Redesigning a nanobody against a PRC-barrel domain protein

The target is a PRC-barrel domain-containing protein from Actinomycetes. The site approached by the nanobody combines an acidic loop, a largely helical stretch near the C-terminus and a hydrophobic patch near the N-terminus.

Target sequence: MSYLMELWDYRPDVYDRGQSLDLVGYHVQATDGKIGSVDEATYEVGESYIIVDTGPWIFGKKVMLPAQVITSIDPQERYVHVARTKAEIKDSPEFDEARFKEPEYRASLGDYYGRFPR

Starting nanobody sequence: EVQLLESGGGEVQPGGSLRLSCAASGFTSPIIYDSWYRQAPGKQREWVSVINRNGRIDYAESVKGRFTISRDNAKNTLYLQMSSLRAEDTAVYYCAKWVLGSTGRPKPYWGQGTLVTVKP

Structure prediction before any mutation:
């Protein structure tokens, strides 16, 4: 099992794939502030990520986060906490609605986030 | 050695259909993406479709509803069924199979390409 494969999986103690929890609409919190809300989320083994609508933070932009960067989910308050700063997320490969499904984008994003400590 | 060989290209009239095949051999690592790309004259290669390791299928918007990707694991062959073909579908079509490289980064292997021409 490679480091990049673990990157695209939810941490086992953070998300139980059997519970069918839907993260769309949850608030997303970086280590140093709010970054937006979940626009889309996936739950497949080895293919899990969230897409965050950044609202006014990066106006008109969305970002993709691999599922492994999520450190906690609070269903009661509807929060998702991630283990990256706002600056780190802002510097990630640019999300493009027309191109994010391409294997190349997934590879570049994995390369970017894979260089951070778990 | 990894080998990918596309076939099934040719000339077709608008509205016609073609089925492309990609025969694969020599892979020692699990495939994480089975994909098709295309390159029209004078343009950059663009992604067309993918099957991920869990069987989820995605298409580029320009081909969605007209193209169907599939694979036959027993024959080690990837397919692209193209229907309702248009002049803008004229291109060299490439299969690409992605595996994990030594660092865990997805790495593509490419076929030679097969030409599809949609004549007016």
């Amino acid at each position: 099992m490679s480091y990049l494969m673990e990157l695209w999986d939810y941490r086992p103690d953070v998300y139980d794939r059997g519970q069918s929890l839907d993260l769309v609409g949850y608030h997303v919190q970086a280590t140093d502030g709010k970054i937006g809300s979940v626009d889309e989320a996936t739950y497949e083994v080895g293919e899990s990520y969230i897409i965050v609508d950044t609202g006014p933070w990066i106006f008109g932009k969305k970002v993709m986060l691999p599922a492994q960067v999520i450190t906690s989910i609070d269903p009661q308050e509807r929060y998702v906490h991630v283990a990256r700063t706002k600056a780190e997320i802002k510097d990630s490969p640019e999300f493009d609605e027309a191109r994010f499904k391409e294997p190349e984008y997934r590879a570049s994003l994995g390369d970017y986030y894979g260089r951070f400590p778990r | 050695e990894v080998q990918l060989l596309e076939s099934g290209g040719g000339e077709v009239q608008p509205g016609g259909s073609l089925r492309l095949s990609c025969a694969a051999s020599g892979f020692t690592s699990p495939i994480i993406y089975d994909s098709w790309y295309r390159q029209a004259p004078g343009k950059q290669r663009e992604w067309v479709s993918v099957i991920n390791r869990n069987g989820r299928i995605d298409y580029a918007e320009s081909v969605k509803g007209r193209f169907t990707i599939s694979r036959d694991n027993a024959k080690n062959t990837l397919y692209l069924q193209m229907s309702s073909l248009r002049a803008e579908d004229t291109a060299v079509y490439y299969c690409a199979k992605w595996v994990l490289g030594s660092t865990g980064r997805p790495k593509p292997y490419w076929g030679q390409g097969t030409l599809v021409t949609v004549k007016p």

Residues are numbered sequentially along each chain, not by an antibody scheme. All structures and effects come from comparing computed models of the interface, not from measurement.

At the start, the nanobody's Y33, Y37, W47 and W98 gather around target residues K101 to E104, while CDR2 meets the acidic loop from target E44 to E47. Nanobody R56, D58 and R105 form salt bridges with target E44, K101 and D111, respectively. Each variant is built on and compared with the baseline, the best design so far.

Variant 1. N52→D + R56→H, both in CDR2, is predicted to impair binding severely. In the baseline, N52 hydrogen-bonds to target E44 and rests against E47, while R56 pairs with the same E44. The variant cannot be placed reliably on the target. Adding a carboxylate while removing a positive charge plausibly sets CDR2 against the acidic loop. The baseline stays.

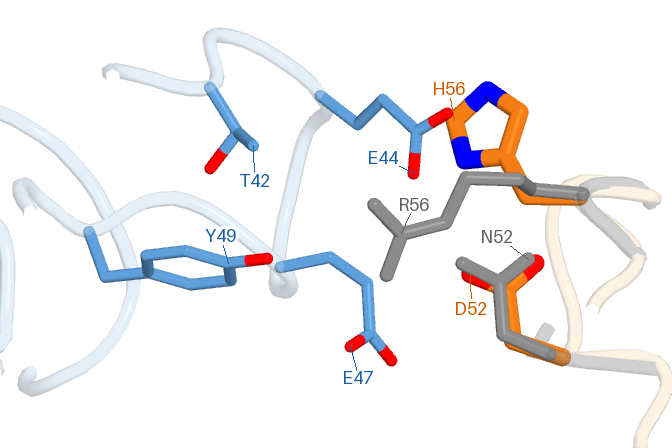
N52→D + R56→H overlaid on the baseline pose near target T42, E44, E47 and Y49, with old side chains gray, new ones orange and target residues blue. Only one of the repeated predictions is pictured each time, with dashes for its possible hydrogen bonds; the text follows the consensus of the predictions, so the two can differ.

Variant 2. D58→T + R105→Y is expected to hurt greatly and is discarded. The pair removes the charges behind two salt bridges, from CDR2 D58 to target K101 and from CDR3 R105 to target D111. No dependable model of the complex emerges, and this variant alone cannot show which replacement matters.

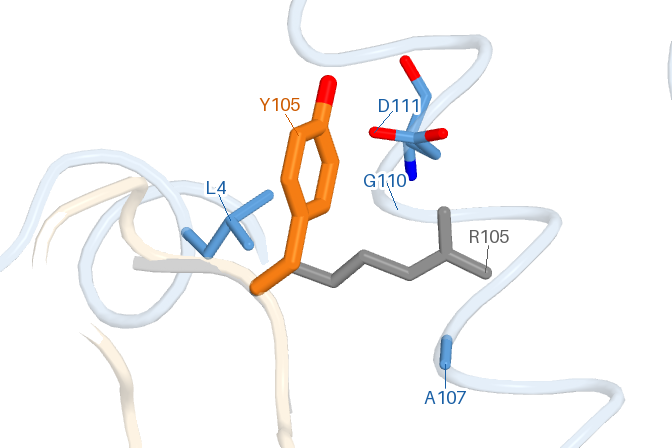
R105→Y overlaid on the baseline pose beside target L4, A107, G110 and D111.

Variant 3. With N54→Q + L100→W, the nanobody is predicted to bind more weakly. In CDR2, Q54 keeps the hydrogen bond to the backbone of target V45 and adds contact with E44. In CDR3, W100 reaches target M5, where leucine has no steady partner, and T103 gains a backbone hydrogen bond to target S2. These added contacts do not explain the decline. Neither replacement is kept.

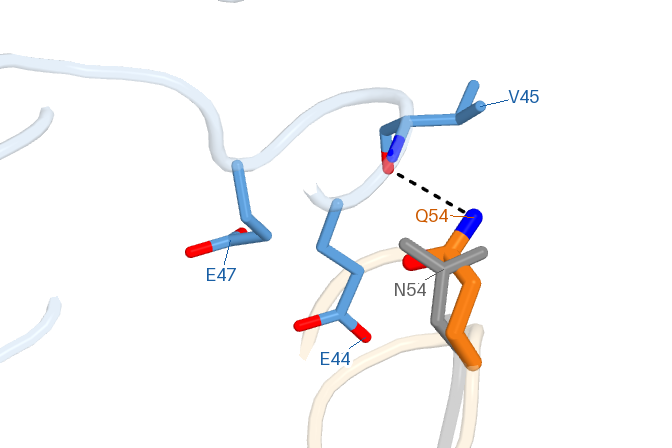
N54→Q beside target E44, V45 and E47.

Variant 4. Y33→L + G104→H is predicted to be harmless but no better, so the baseline stands. In CDR1, Y33 lies against target P103, whereas L33 touches target P103, E104 and A107. CDR3 position 104 goes from grazing target L4 to meeting D91, P93 and Y112, with a hydrogen bond to D91. The nanobody sits differently here, so the result says little about either replacement in the original orientation.

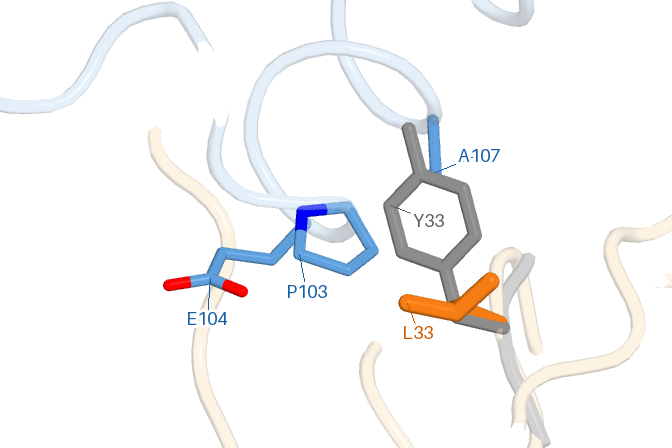
Y33→L near target P103, E104 and A107, with the old nanobody overlaid on the new pose.

Variant 5. I32→V + Y33→L + L100→I is predicted to diminish binding sharply and is set aside. Of the three original residues, only Y33 has a steady contact, with target P103. Aromatic rings pack well against proline, making loss of the ring a reasonable suspect, but there is no trustworthy pose in which to check it.

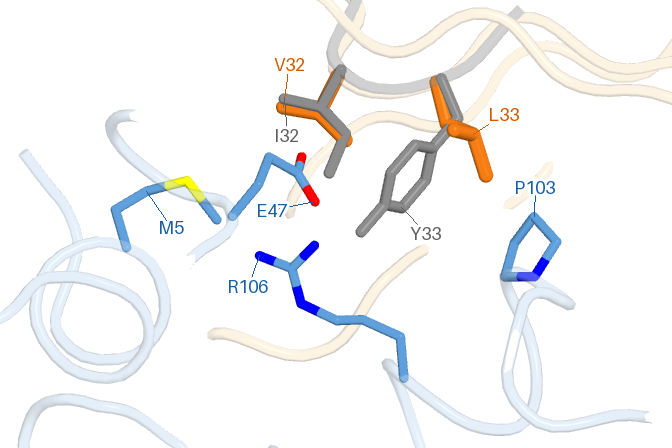
I32→V + Y33→L overlaid on the baseline pose near target M5, E47, P103 and R106.

Variant 6. R53→T is expected to leave binding about the same. This CDR2 arginine only brushes target M5, G46 and E47, while threonine hydrogen-bonds to E47, including through a backbone contact. Nanobody R56 also comes near the like-charged target R106, which may offset the gain. Arginine appears dispensable at position 53, but the baseline is retained.

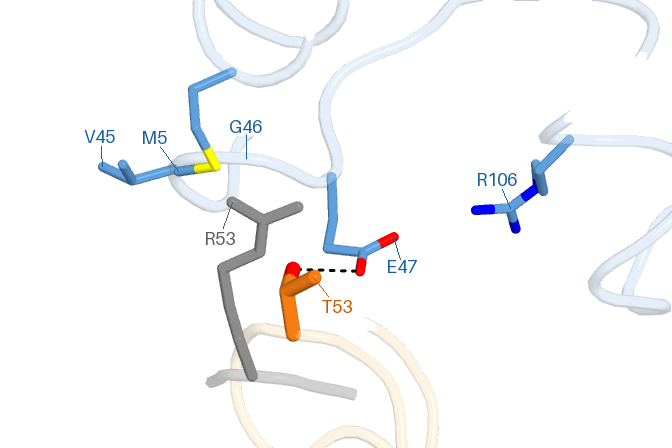
R53→T among target M5, V45, G46, E47 and R106.

Variant 7. N54→R + W98→Y is predicted to be very harmful. The baseline uses N54 to hydrogen-bond to the backbone of target V45, and CDR3 W98 to cover target P103 and E104. One replacement adds length and charge, and the other shrinks an aromatic side chain. With the variant's placement uncertain, their effects cannot be separated, and the pair is dropped.

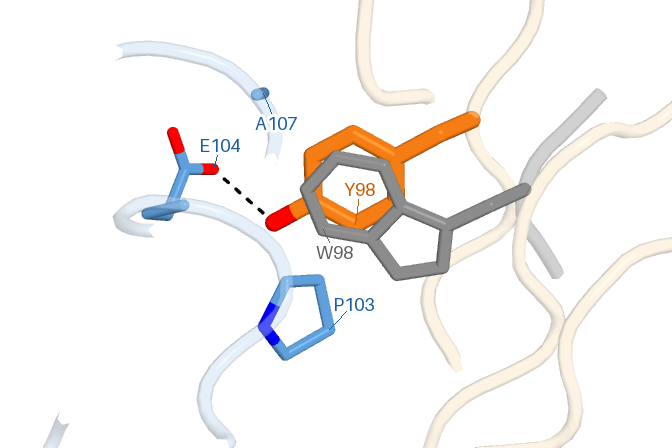
W98→Y beside target P103, E104 and A107.

Variant 8. R53→D + R56→E is expected to hurt badly, leaving the baseline unchanged. R53 lies loosely by target E47, and R56 forms a salt bridge with target E44. Reversing both charges points two carboxylates toward an acidic loop. Repulsion is the likely explanation, although no convincing complex is obtained.

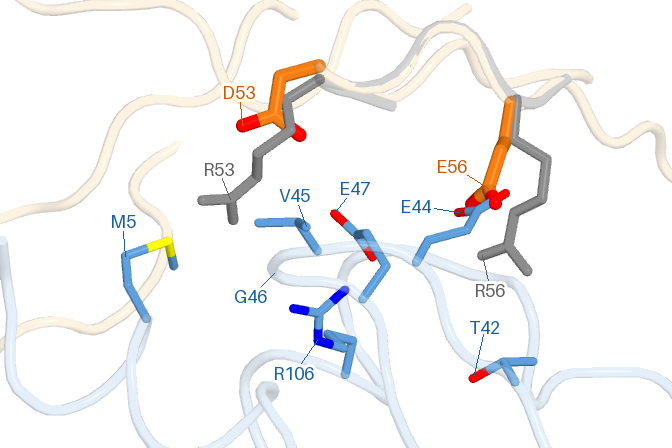
R53→D + R56→E overlaid on the baseline pose near target M5 and E44 to E47.

Variant 9. T103→D is predicted to improve binding and enters the baseline. This CDR3 position goes from having no steady contact to skimming target Y3. Nanobody R105 stops packing against target D111 but keeps its salt bridge. These small shifts do not account for the improvement.

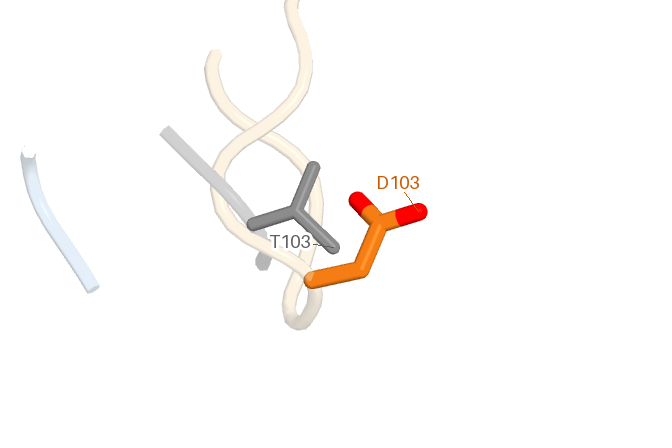
T103→D, with no target residue close enough to be drawn.

Variant 10. The combination N54→D + G104→R + R105→S is predicted to bind far more weakly and is rejected. It puts an acid where N54 bonds to the backbone of target V45, adds bulk where G104 skirts target M1, Y3 and L4, and removes the salt bridge to target D111. Any of these could contribute, and the model settles on no clear arrangement.

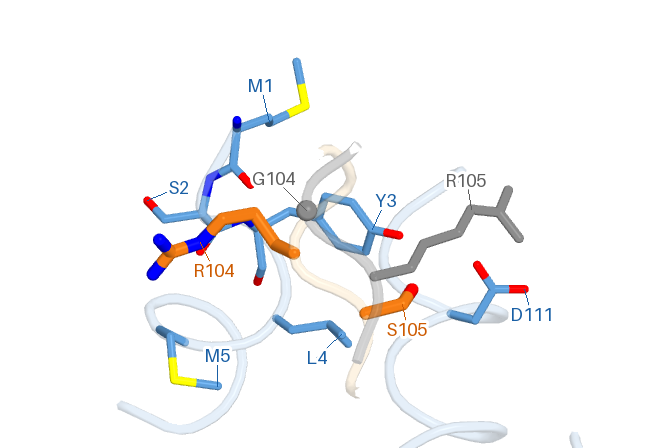
G104→R + R105→S overlaid on the baseline pose near target M1 to M5 and D111.

Variant 11. W98→Y + R105→Y + P106→V, all in CDR3, is predicted to boost binding. Y98 preserves contact with target P103 and E104, reaches A107 and hydrogen-bonds to E104, while framework Y37 loses its hold on that glutamate. Y105 trades the salt bridge for packing against target D111 and R115, with a hydrogen bond to the latter. Position 106 shifts from target L4 to A107 and gains a backbone hydrogen bond to D111, perhaps because valine has the amide hydrogen that proline lacks. All three are carried forward and share the credit. Both tyrosines appear in earlier rejected combinations, which shows why a group's result cannot be assigned to each member.

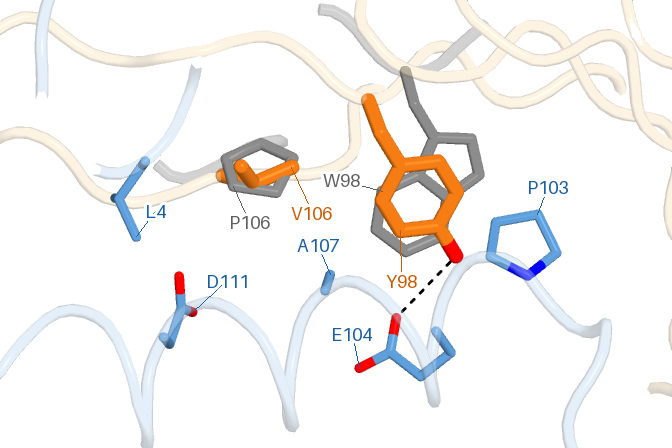
W98→Y + P106→V beside target L4, P103, E104, A107 and D111.

Variant 12. I32→L + L100→A is expected to help, and both replacements join the baseline. By now, I32 and L100 each rest on target M5. Afterward, L32 only grazes target L4 and M5, while A100 and V106 pack against that L4 and G104 gains a backbone hydrogen bond to target R115. The smaller alanine may let CDR3 settle closer. The gain comes even though N52 and N54 stop packing against target E47 and D58 approaches its like charge.

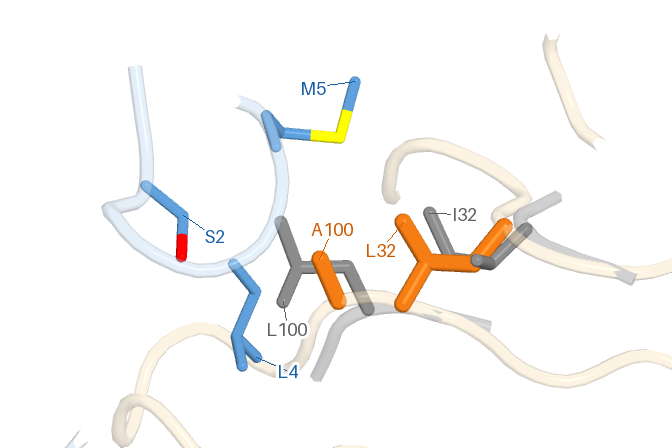
I32→L + L100→A near target S2, L4 and M5.

Variant 13. N54→D + D58→I + V106→T is predicted to impair binding greatly and is not kept. In the baseline, N54 touches target G46, D58 pairs with target K101, and V106 lies against target L4 and A107. The variant has no reliable pose. An acid by the acidic loop, a lost salt bridge and a hydroxyl in a hydrophobic contact are all possible causes.

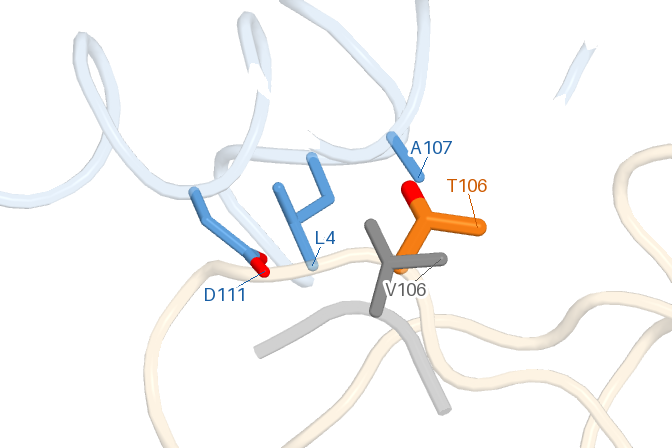
V106→T overlaid on the baseline pose beside target L4, A107 and D111.

Variant 14. Y33→L + D103→A + G104→D is predicted to be highly harmful. It removes the ring lying on target P103 and R106, the aspartate adopted in variant 9, and the flexible glycine whose backbone bonds to target R115. The resulting complex is too uncertain to tell these losses apart, and the baseline holds.

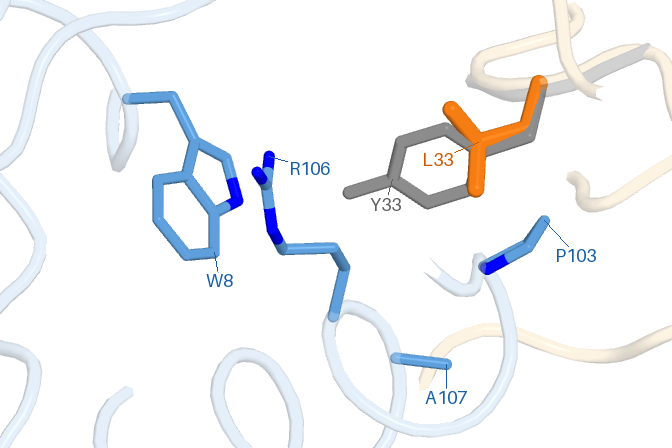
Y33→L overlaid on the baseline pose among target W8, P103, R106 and A107.

Variant 15. On its own, D58→T is predicted to diminish binding steeply. Threonine still touches target K101 but cannot form the salt bridge. Relief of two like-charge approaches, D58 to target E47 and R56 to target K101, does not compensate, nor does new packing of V106 against target D111. This single replacement suggests that the charge pair is a major anchor, and it may help explain variants 2 and 13. D58 stays.

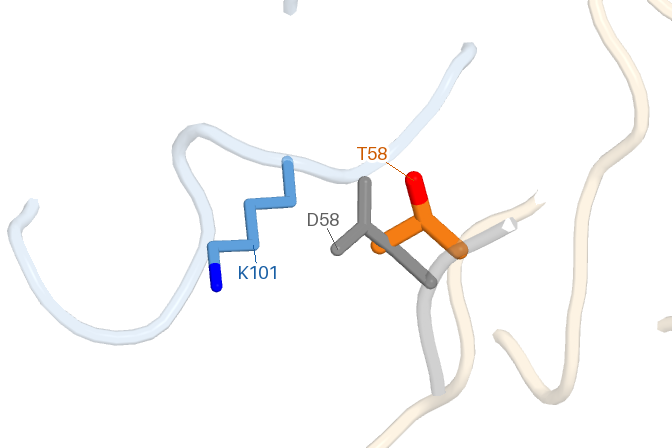
D58→T beside target K101.

Variant 16. Y98→R + G104→H is expected to hurt severely and is discarded. Y98 fits against target P103, E104 and A107, and G104 makes its backbone bond to target R115. Arginine might seem a good partner for target E104, but it gives up the ring, while histidine restricts the backbone. Without a credible pose, either explanation remains possible.

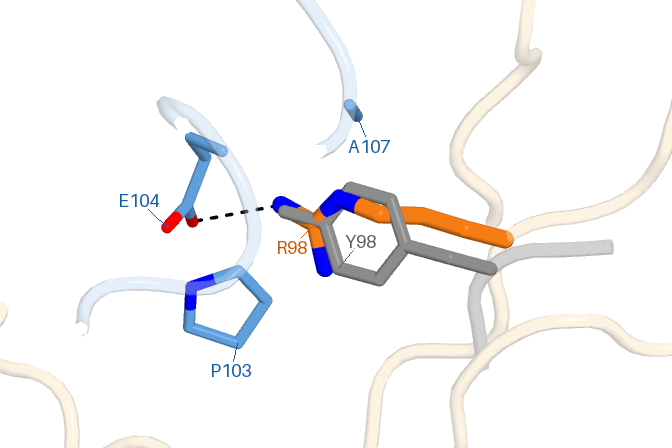
Y98→R beside target P103, E104 and A107.

Variant 17. Y33→F + R56→K + D58→E is predicted to impair binding. F33 retains the contacts with target P103 and R106, while K56 and E58 maintain the salt bridges to target E44 and K101, respectively. The contacts offer no clear reason for the decline, and the baseline remains. Conserving each side chain's chemical class does not guarantee an equal result.

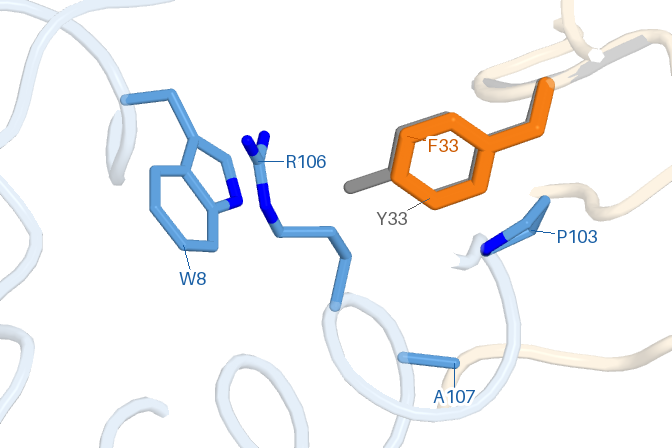
Y33→F among target W8, P103, R106 and A107.

Variant 18. With R53→Y + R56→K, the nanobody is predicted to bind more tightly, and both replacements are kept. Y53 preserves the arginine's contact with target M5 and extends to G46. K56 still lies against target E47, but loses both the salt bridge to E44 and the unfavorable approach to K101. Nanobody V106 adds packing against target D111. Broader packing and less repulsion may outweigh the lost bridge, though neither replacement is tested alone.

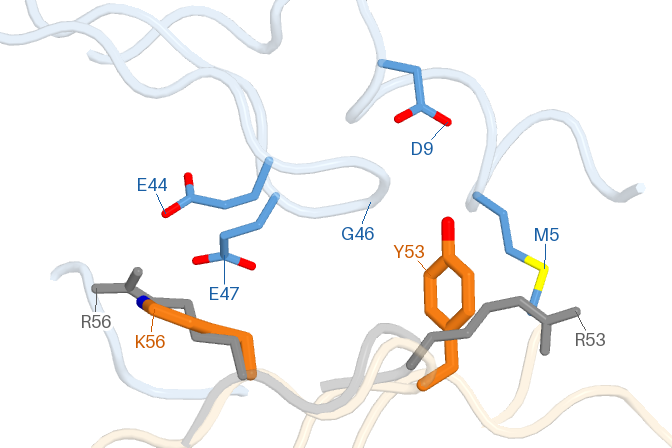
R53→Y + R56→K near target M5, D9, E44, G46 and E47.

The best design is variant 18, which carries I32→L + R53→Y + R56→K + W98→Y + L100→A + T103→D + R105→Y + P106→V. It is predicted to bind far more tightly than the starting nanobody, and its interface is modelled with confidence.

Final nanobody sequence: EVQLLESGGGEVQPGGSLRLSCAASGFTSPILYDSWYRQAPGKQREWVSVINYNGKIDYAESVKGRFTISRDNAKNTLYLQMSSLRAEDTAVYYCAKYVAGSDGYVKPYWGQGTLVTVKP

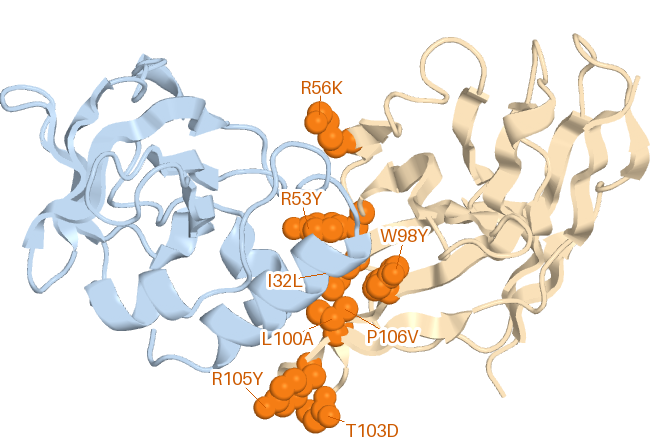
The final complex, with the target pale blue, the nanobody pale orange and side chains that differ from the start as orange spheres.

Against this target, the predictions favor an aromatic cluster around target P103, supplied by nanobody Y33, W47 and Y98, next to an aspartate at position 58 that pairs with target K101. That aspartate has the clearest individual support. In CDR3, they favor aspartate at 103, for reasons the contacts leave open, and glycine, tyrosine and valine at 104 to 106, which bring packing and backbone hydrogen bonds to the target helix bearing A107, D111 and R115. Target L4 and M5 are covered by nanobody P30, L32, Y53 and a small A100, although the replacements there are supported only in combination.

At the target's acidic loop, the predictions favor neutral hydrogen-bonding asparagines at nanobody positions 52 and 54, with a positive side chain at 56. They disfavor losing the charge at 58, and they weigh against combinations that put acids at 52, 53, 54 or 56 or, unless the pose changes, remove the ring at 33 or the glycine at 104.